Recognition of a DUF1871 family protein by a nanobody

A surface that mixes carboxylates with exposed hydrophobic side chains poses a double problem: a binder must cover the nonpolar groups without stripping water from charges it cannot pair. The site studied here, on a DUF1871 family protein from Salinicoccus, presented this mixture across loops and adjoining helices.

Target sequence: MSPEAGIELYRLISDWNPLQLQAGFDYDPEIYDAISAIYESDDVHVVSRAIQEIFNQSFETVIPLAEIDPMTEQALVLKRLYNDA

Starting nanobody: QVQLQESGGGLVEAGGSLRLSCLGSGLVSRIAIVGWFRQAPGKEREFVASIRTRGDYTNYADSVKGRFTISRDNAKNTVYLQMSSLKPEDTAVYYCAGLRRRGGYVWGQGTQVTVSS

Here is the predicted structure of the unmutated complex.
């Protein structure tokens, strides 16, 4: 993974902020696990379900796939952009 | 229902140390993240440190890194903030806050820390 891809993916997921965290609280453990899932598959549905489970394990909150899928699609575009460079 | 109560604030000389406690009562297993925030007179509330109630993840504001340590004692339902090398700039009301699983925040009432030069 290029450093630039990592920065952009971290920013994307942090800005998504699905649980509306207070400033200073963070998703770092979940973001790094989500980035790993993004690099393990190119299938939007596989990645979105993995991300859903990551957040459910930490927060006991099942984020609807309809809310995750658009972010996952953007993440996979970013992954391809930096891998094809 | 979850409630948080801070304690351990007081007056301390610069260079000194102080330990704050955040005691949880009620359904404390429902808290995913506990954090410390502080607010000095005339300033906005700022993040100090946070700890996950499961696992070993902690995070610190740059201004306190290396001087403050956050920890937890699950048997006592308590989160601690060990403050060392205190500076007058650390003077503030310190608040404990929790993010509940399934969403929502709980805040303590605050404890005053005053660092004299």
């Amino acid at each position: 993974m290029s450093p630039e891809a990592g920065i952009e993916l971290y920013r994307l997921i942090s800005d998504w902020n699905p649980l509306q965290l207070q400033a200073g609280f963070d998703y770092d453990p979940e973001i790094y696990d989500a980035i790993s899932a993004i690099y393990e598959s190119d299938d939007v549905h596989v990645v979105s379900r993995a991300i859903q489970e990551i957040f459910n394990q930490s927060f006991e909150t099942v984020i609807p796939l309809a809310e995750i899928d658009p972010m996952t699609e953007q993440a996979l575009v970013l992954k391809r952009l930096y891998n094809d460079a | 229902q979850v409630q948080l109560q801070e304690s351990g604030g007081g007056l301390v000389e610069a260079g000194g140390s102080l330990r704050l406690s955040c005691l949880g009562s009620g359904l404390v297993s429902r808290i995913a993240i506990v954090g410390w925030f502080r607010q000095a007179p005339g300033k906005e509330r700022e993040f100090v440190a946070s700890i996950r109630t499961r696992g070993d993840y902690t995070n610190y504001a740059d201004s306190v890194k290396g001087r403050f340590t956050i920890s937890r004692d699950n048997a006592k339902n308590t989160v601690y903030l060990q403050m060392s090398s205190l500076k007058p700039e650390d003077t503030a009301v310190y608040y404990c806050a929790g993010l509940r699983r399934r969403g929502g925040y709980v805040w303590g009432q605050g404890t005053q820390v005053t660092v004299s030069s």

All structures and effects on binding described here came from computation rather than experiment. Residues are numbered sequentially along each chain, not by an antibody scheme.

1. There was reason to expect that R54Q/R101K made binding neither stronger nor weaker. Q54 lost the salt bridge to target E60, while K101 gave up a hydrogen bond to the target's S58 backbone and paired with E60, perhaps in compensation. The starting design remained the current lead.

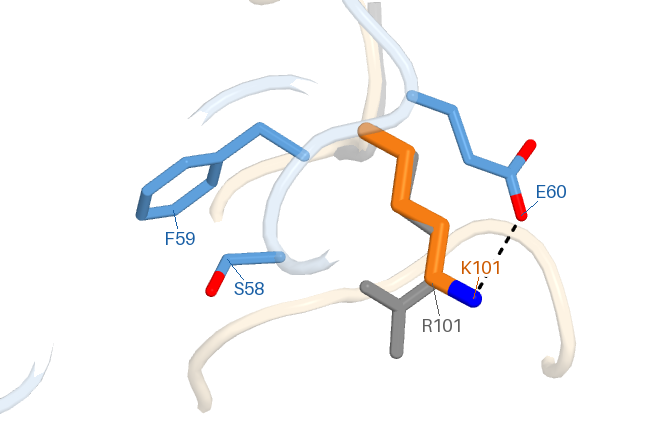
R101K beside target S58, F59 and E60, with the old side chain gray, the new one orange and target residues blue. The close-ups each come from a single predicted structure, whose polar contacts are dashed; only those that persist from model to model count as bonds in the text.

2. As for R100L, the binder was predicted to bind better, and this mutant became the current lead. Neither side chain at this CDR3 position touched the target steadily. Neighboring L99 reached target L21, while binder F47 and S50 left target F25, so the benefit may have been indirect, through loop shape.

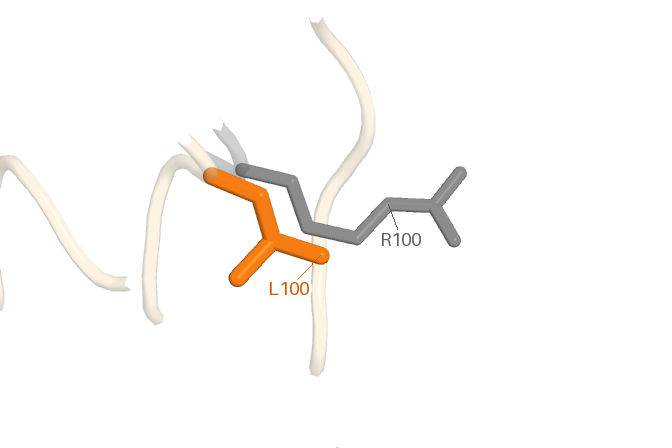
R100L, with no target residue near enough to draw.

3. R52K/R102H probably left the binder holding the target far less tightly, and no reliable binding pose emerged. The arginines had formed salt bridges with target E30 and E60, respectively. Lysine offers fewer hydrogen-bonding options and histidine is mostly neutral, but neither mutation could be blamed alone.

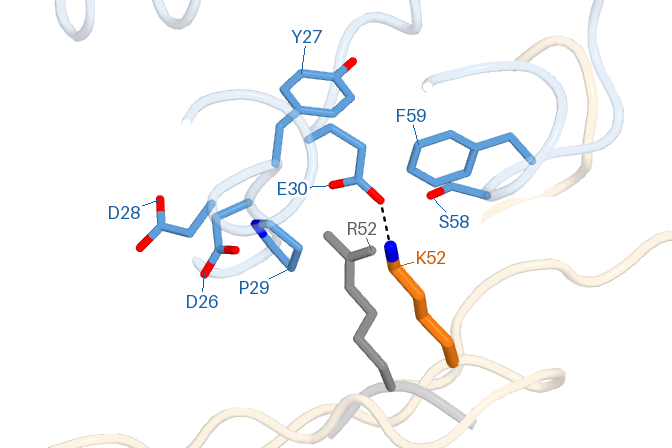
R52K beside target D26, P29, E30 and F59.

4. Versus the current lead, R101W was predicted to be much the weaker binder. Tryptophan still lay against target E60 but lost the contact with target F59 and the hydrogen bond to the S58 backbone. Binder R102 also lost its backbone bond to F59, suggesting that the bulky ring displaced CDR3.

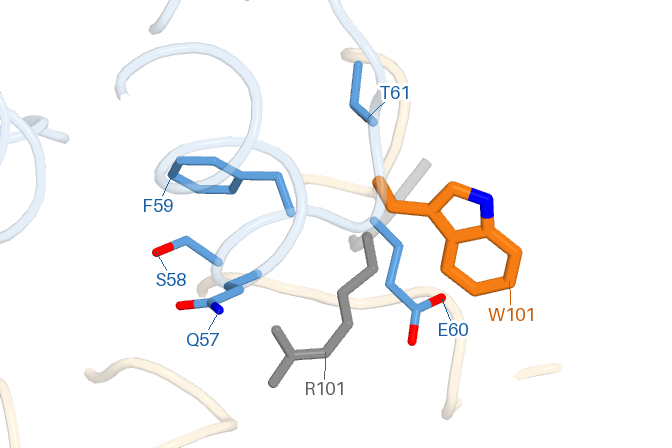
R101W beside target Q57 through T61.

5. In sum, G55S/L100G was a predicted setback. Neither position had a steady target partner, yet binder R102 lost its hold on target F59 and E60. Glycine at 100 may have loosened CDR3, although its effect was not isolated.

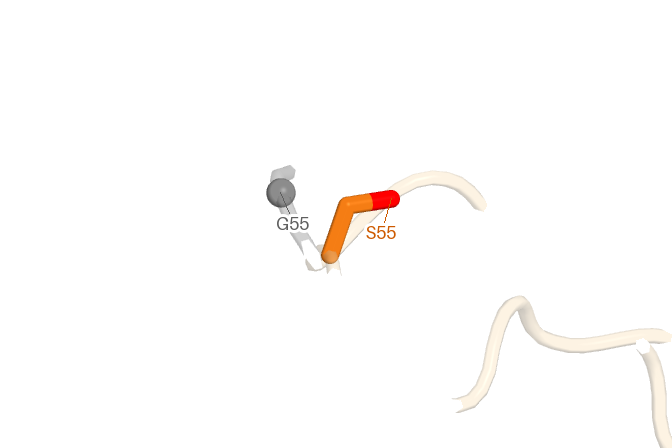
G55S, with no target residue near enough to draw.

6. There was reason to expect that V28T/L99M strengthened binding, and both mutations joined the current lead. L99 had touched target L21 and F59; the longer, flexible methionine also reached L19 and F25. Framework F47 and S50 regained target F25, and binder F37 met target Q22. Since T28 made no lasting contact, fuller hydrophobic packing was the likelier, though unproven, explanation.

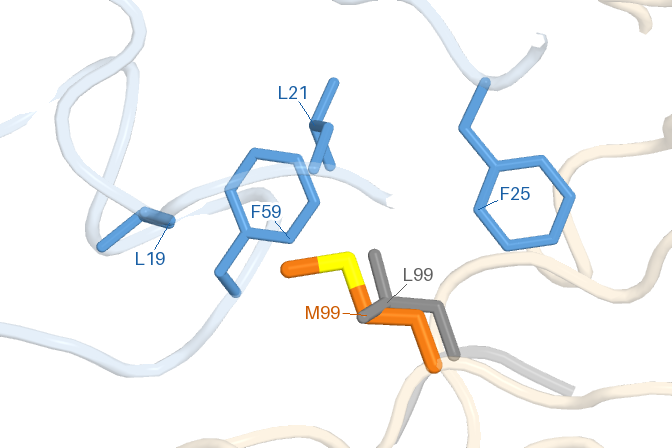
L99M among target L19, L21, F25 and F59.

7. As for I33N, the modelled binder ended up binding far worse. This CDR1 isoleucine had spanned target F25 and F59, whereas asparagine touched only F25, from which binder F47 and M99 withdrew. A polar amide was presumably ill suited to burial between aromatic rings.

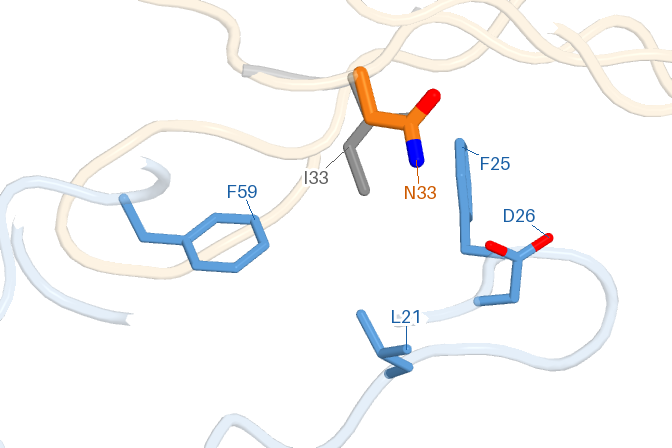
I33N beside target L21, F25, D26 and F59.

8. R52H/R54V probably left the binder much less tightly bound in the computed complex. H52 kept the contacts with target P29 and the D26 backbone, but the CDR2 salt bridges to target E30 and E60 disappeared. Removing positive charge opposite these acids was a plausible cause.

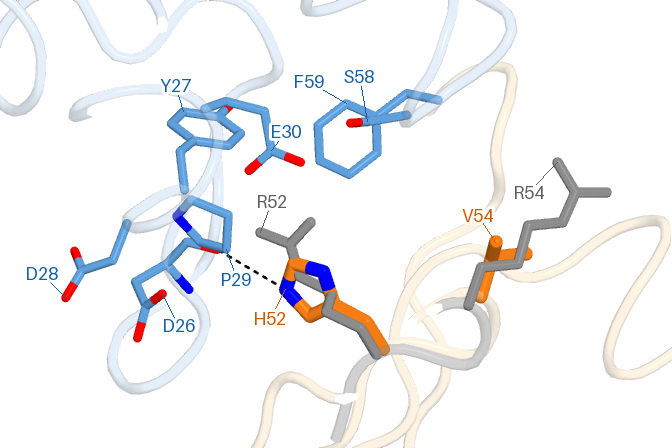
R52H/R54V with target D26, P29, E30 and F59.

9. Against the current lead, R52H/M99L/L100R was expected to be far the weaker binder. Histidine added contacts with target D26 but again lacked the E30 salt bridge, and L99 retained only target F59. Because the mutant also reversed earlier CDR3 mutations, the cost could not be apportioned.

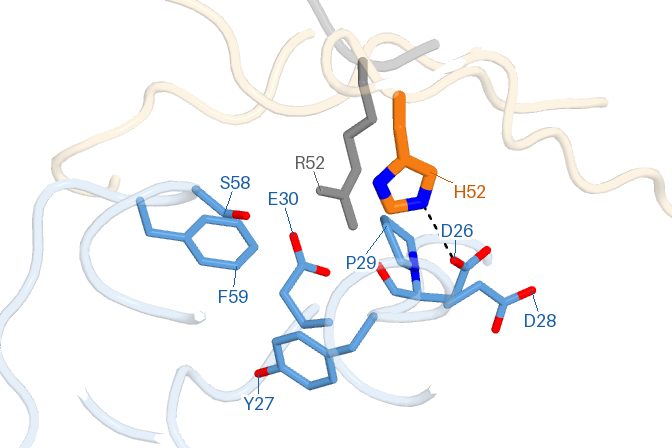
R52H beside target D26, P29, E30 and F59.

10. The computed verdict on A32V/R102N was a setback. V32 still rested on target F59, but N102 lost both the backbone hydrogen bond to that residue and the salt bridge to target E60. Binder M99 also left target F25 and F59, suggesting a wider shift of CDR3.

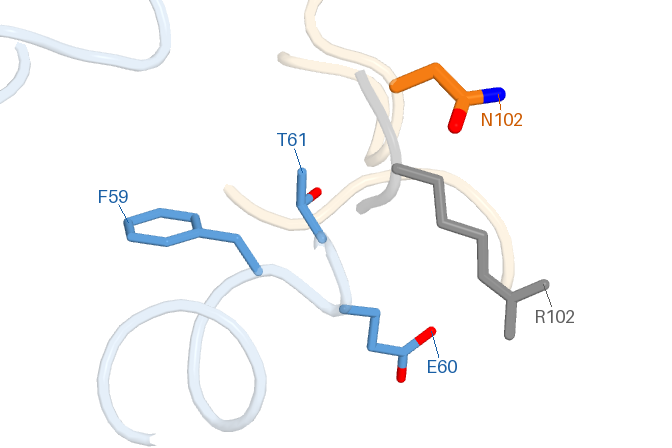
R102N beside target F59, E60 and T61.

11. There was reason to expect that R101I/Y105F weakened binding greatly. Both new side chains still packed against the target, but neither could donate a hydrogen bond, so the links to its backbone at S58 and Q22 were lost. The salt bridge from binder R54 to target E60 also broke. Packing apparently could not replace these polar contacts.

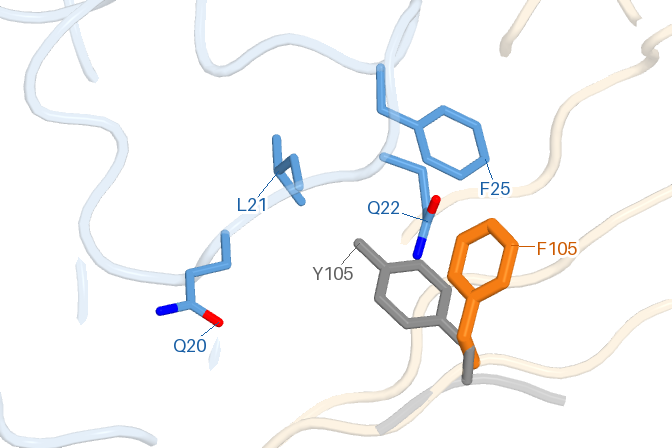
Y105F beside target Q20, L21, Q22 and F25.

12. As for I33M/R52M/M99L, predicted binding ended up far worse, with no dependable pose to inspect. The mutations removed the charge facing target E30 and reshaped side chains that had spanned target F25 and F59; any of them could have contributed.

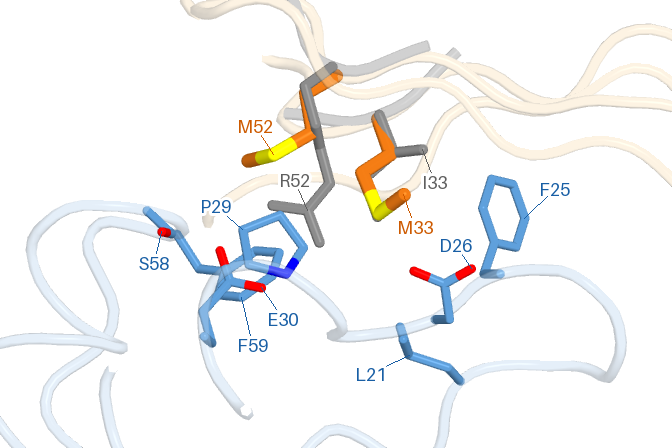
I33M/R52M with target F25, D26, E30 and F59.

13. G55S/D56T/R102G probably left the modelled binder holding the target more tightly, and all three mutations entered the current lead. G102 gave up the salt bridge and packing with target E60, but its backbone kept the hydrogen bond to target F59 and added one to T61. Glycine's conformational freedom may have allowed this fit, although S55 and T56, without steady contacts, could have helped indirectly.

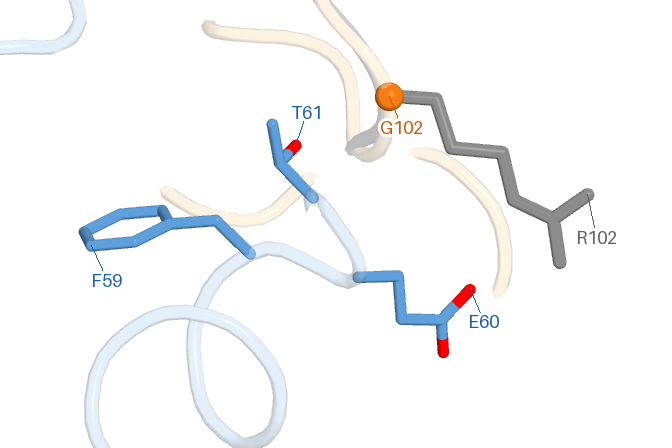
R102G beside target F59, E60 and T61.

14. Versus the current lead, I33V/G102H was predicted to bind much more weakly. The shorter valine no longer reached target F59, and H102 exchanged the bond to target T61 for contacts with E60. Binder F47 and M99 lost target F25, as with I33N, hinting that the hydrophobic cluster depended on isoleucine.

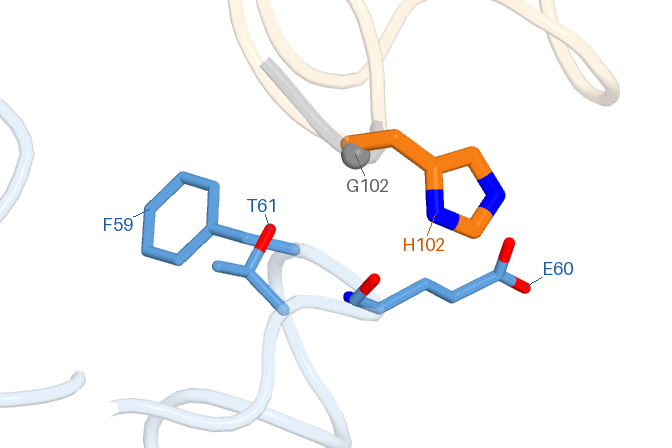
G102H beside target F59, E60 and T61.

15. Overall, A32F/M99L amounted to a predicted setback. F32 added contact with target E60, but L99 fell short of target L19 and F25. Binder R101 and G102 lost their hydrogen bonds to the target backbone at S58 and F59. Crowding by the new ring, poorer packing by leucine, or both may have been responsible.

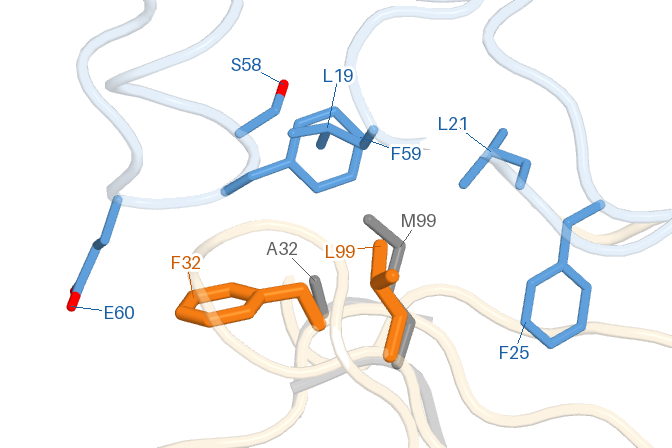
A32F/M99L with target L19, L21, F25, F59 and E60.

16. There was reason to expect that G35Y/R54H made binding much weaker, and the mutant could not be placed with confidence. G35 had only grazed target F25, but tyrosine may have found no room there. Histidine was also unlikely to preserve the salt bridge to target E60.

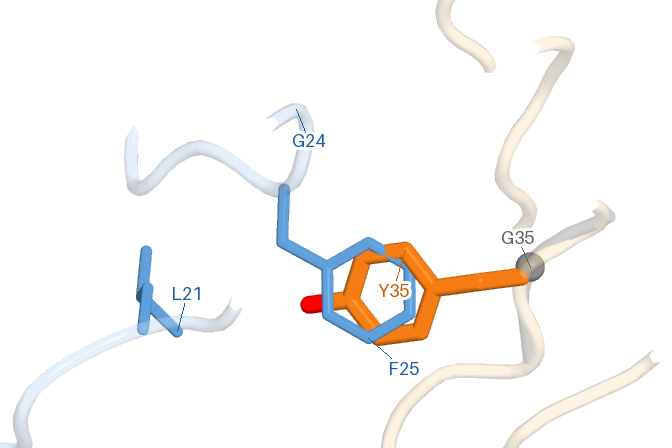
G35Y laid onto the earlier design's pose, beside target L21, G24 and F25.

17. As for R52V/G102Y, the binder was computed to bind far worse, again without a trustworthy pose. Valine could not reproduce arginine's polar contacts with target D26 and E30, and tyrosine may have hindered the backbone's approach to target F59 and T61.

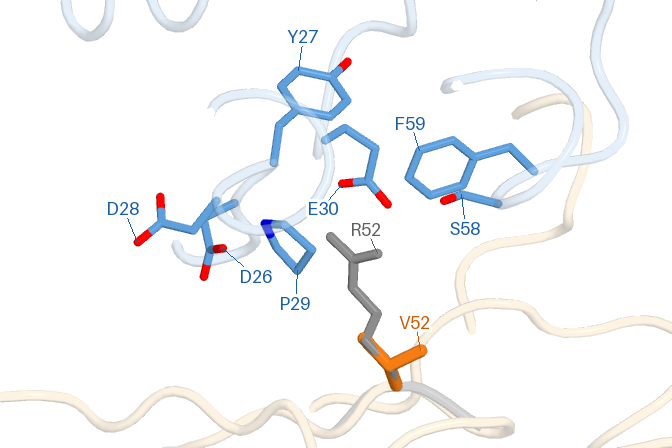
R52V beside target D26, P29, E30 and F59.

The best design was mutant 13, which carried V28T/G55S/D56T/L99M/R100L/R102G. It was predicted to bind far better than the starting nanobody, with a confidently modelled interface.

Final sequence: QVQLQESGGGLVEAGGSLRLSCLGSGLTSRIAIVGWFRQAPGKEREFVASIRTRSTYTNYADSVKGRFTISRDNAKNTVYLQMSSLKPEDTAVYYCAGMLRGGGYVWGQGTQVTVSS

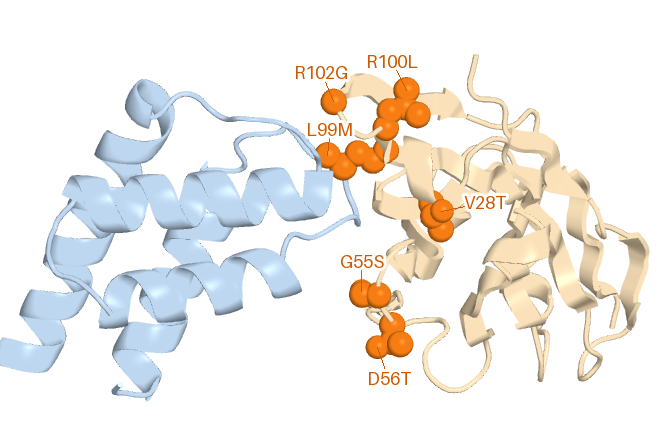
The final complex, with the target pale blue, the binder pale orange and the side chains that differ from the start as orange spheres.

The predictions favored a binder that covered target F25 and F59 with closely fitted nonpolar side chains: isoleucine at 33 and methionine at 99, supported by A32 and framework F37 and F47. Around this core they favored polar partners, with R52 facing target E30, and R101 and Y105 bonding to the target backbone. Binder Y57 and N59, never varied, bonded to target D26, while the R54 salt bridge seemed dispensable when K101 supplied another. In CDR3, leucine was preferred to arginine at 100, and position 102 appeared to need backbone hydrogen bonds more than charge.

The clearest things to avoid were asparagine at 33 and tryptophan at 101. Every mutant that replaced R52 also fared far worse, and those that put aromatic rings at 32 or 35 lost predicted binding, although these mutations were always tested alongside others.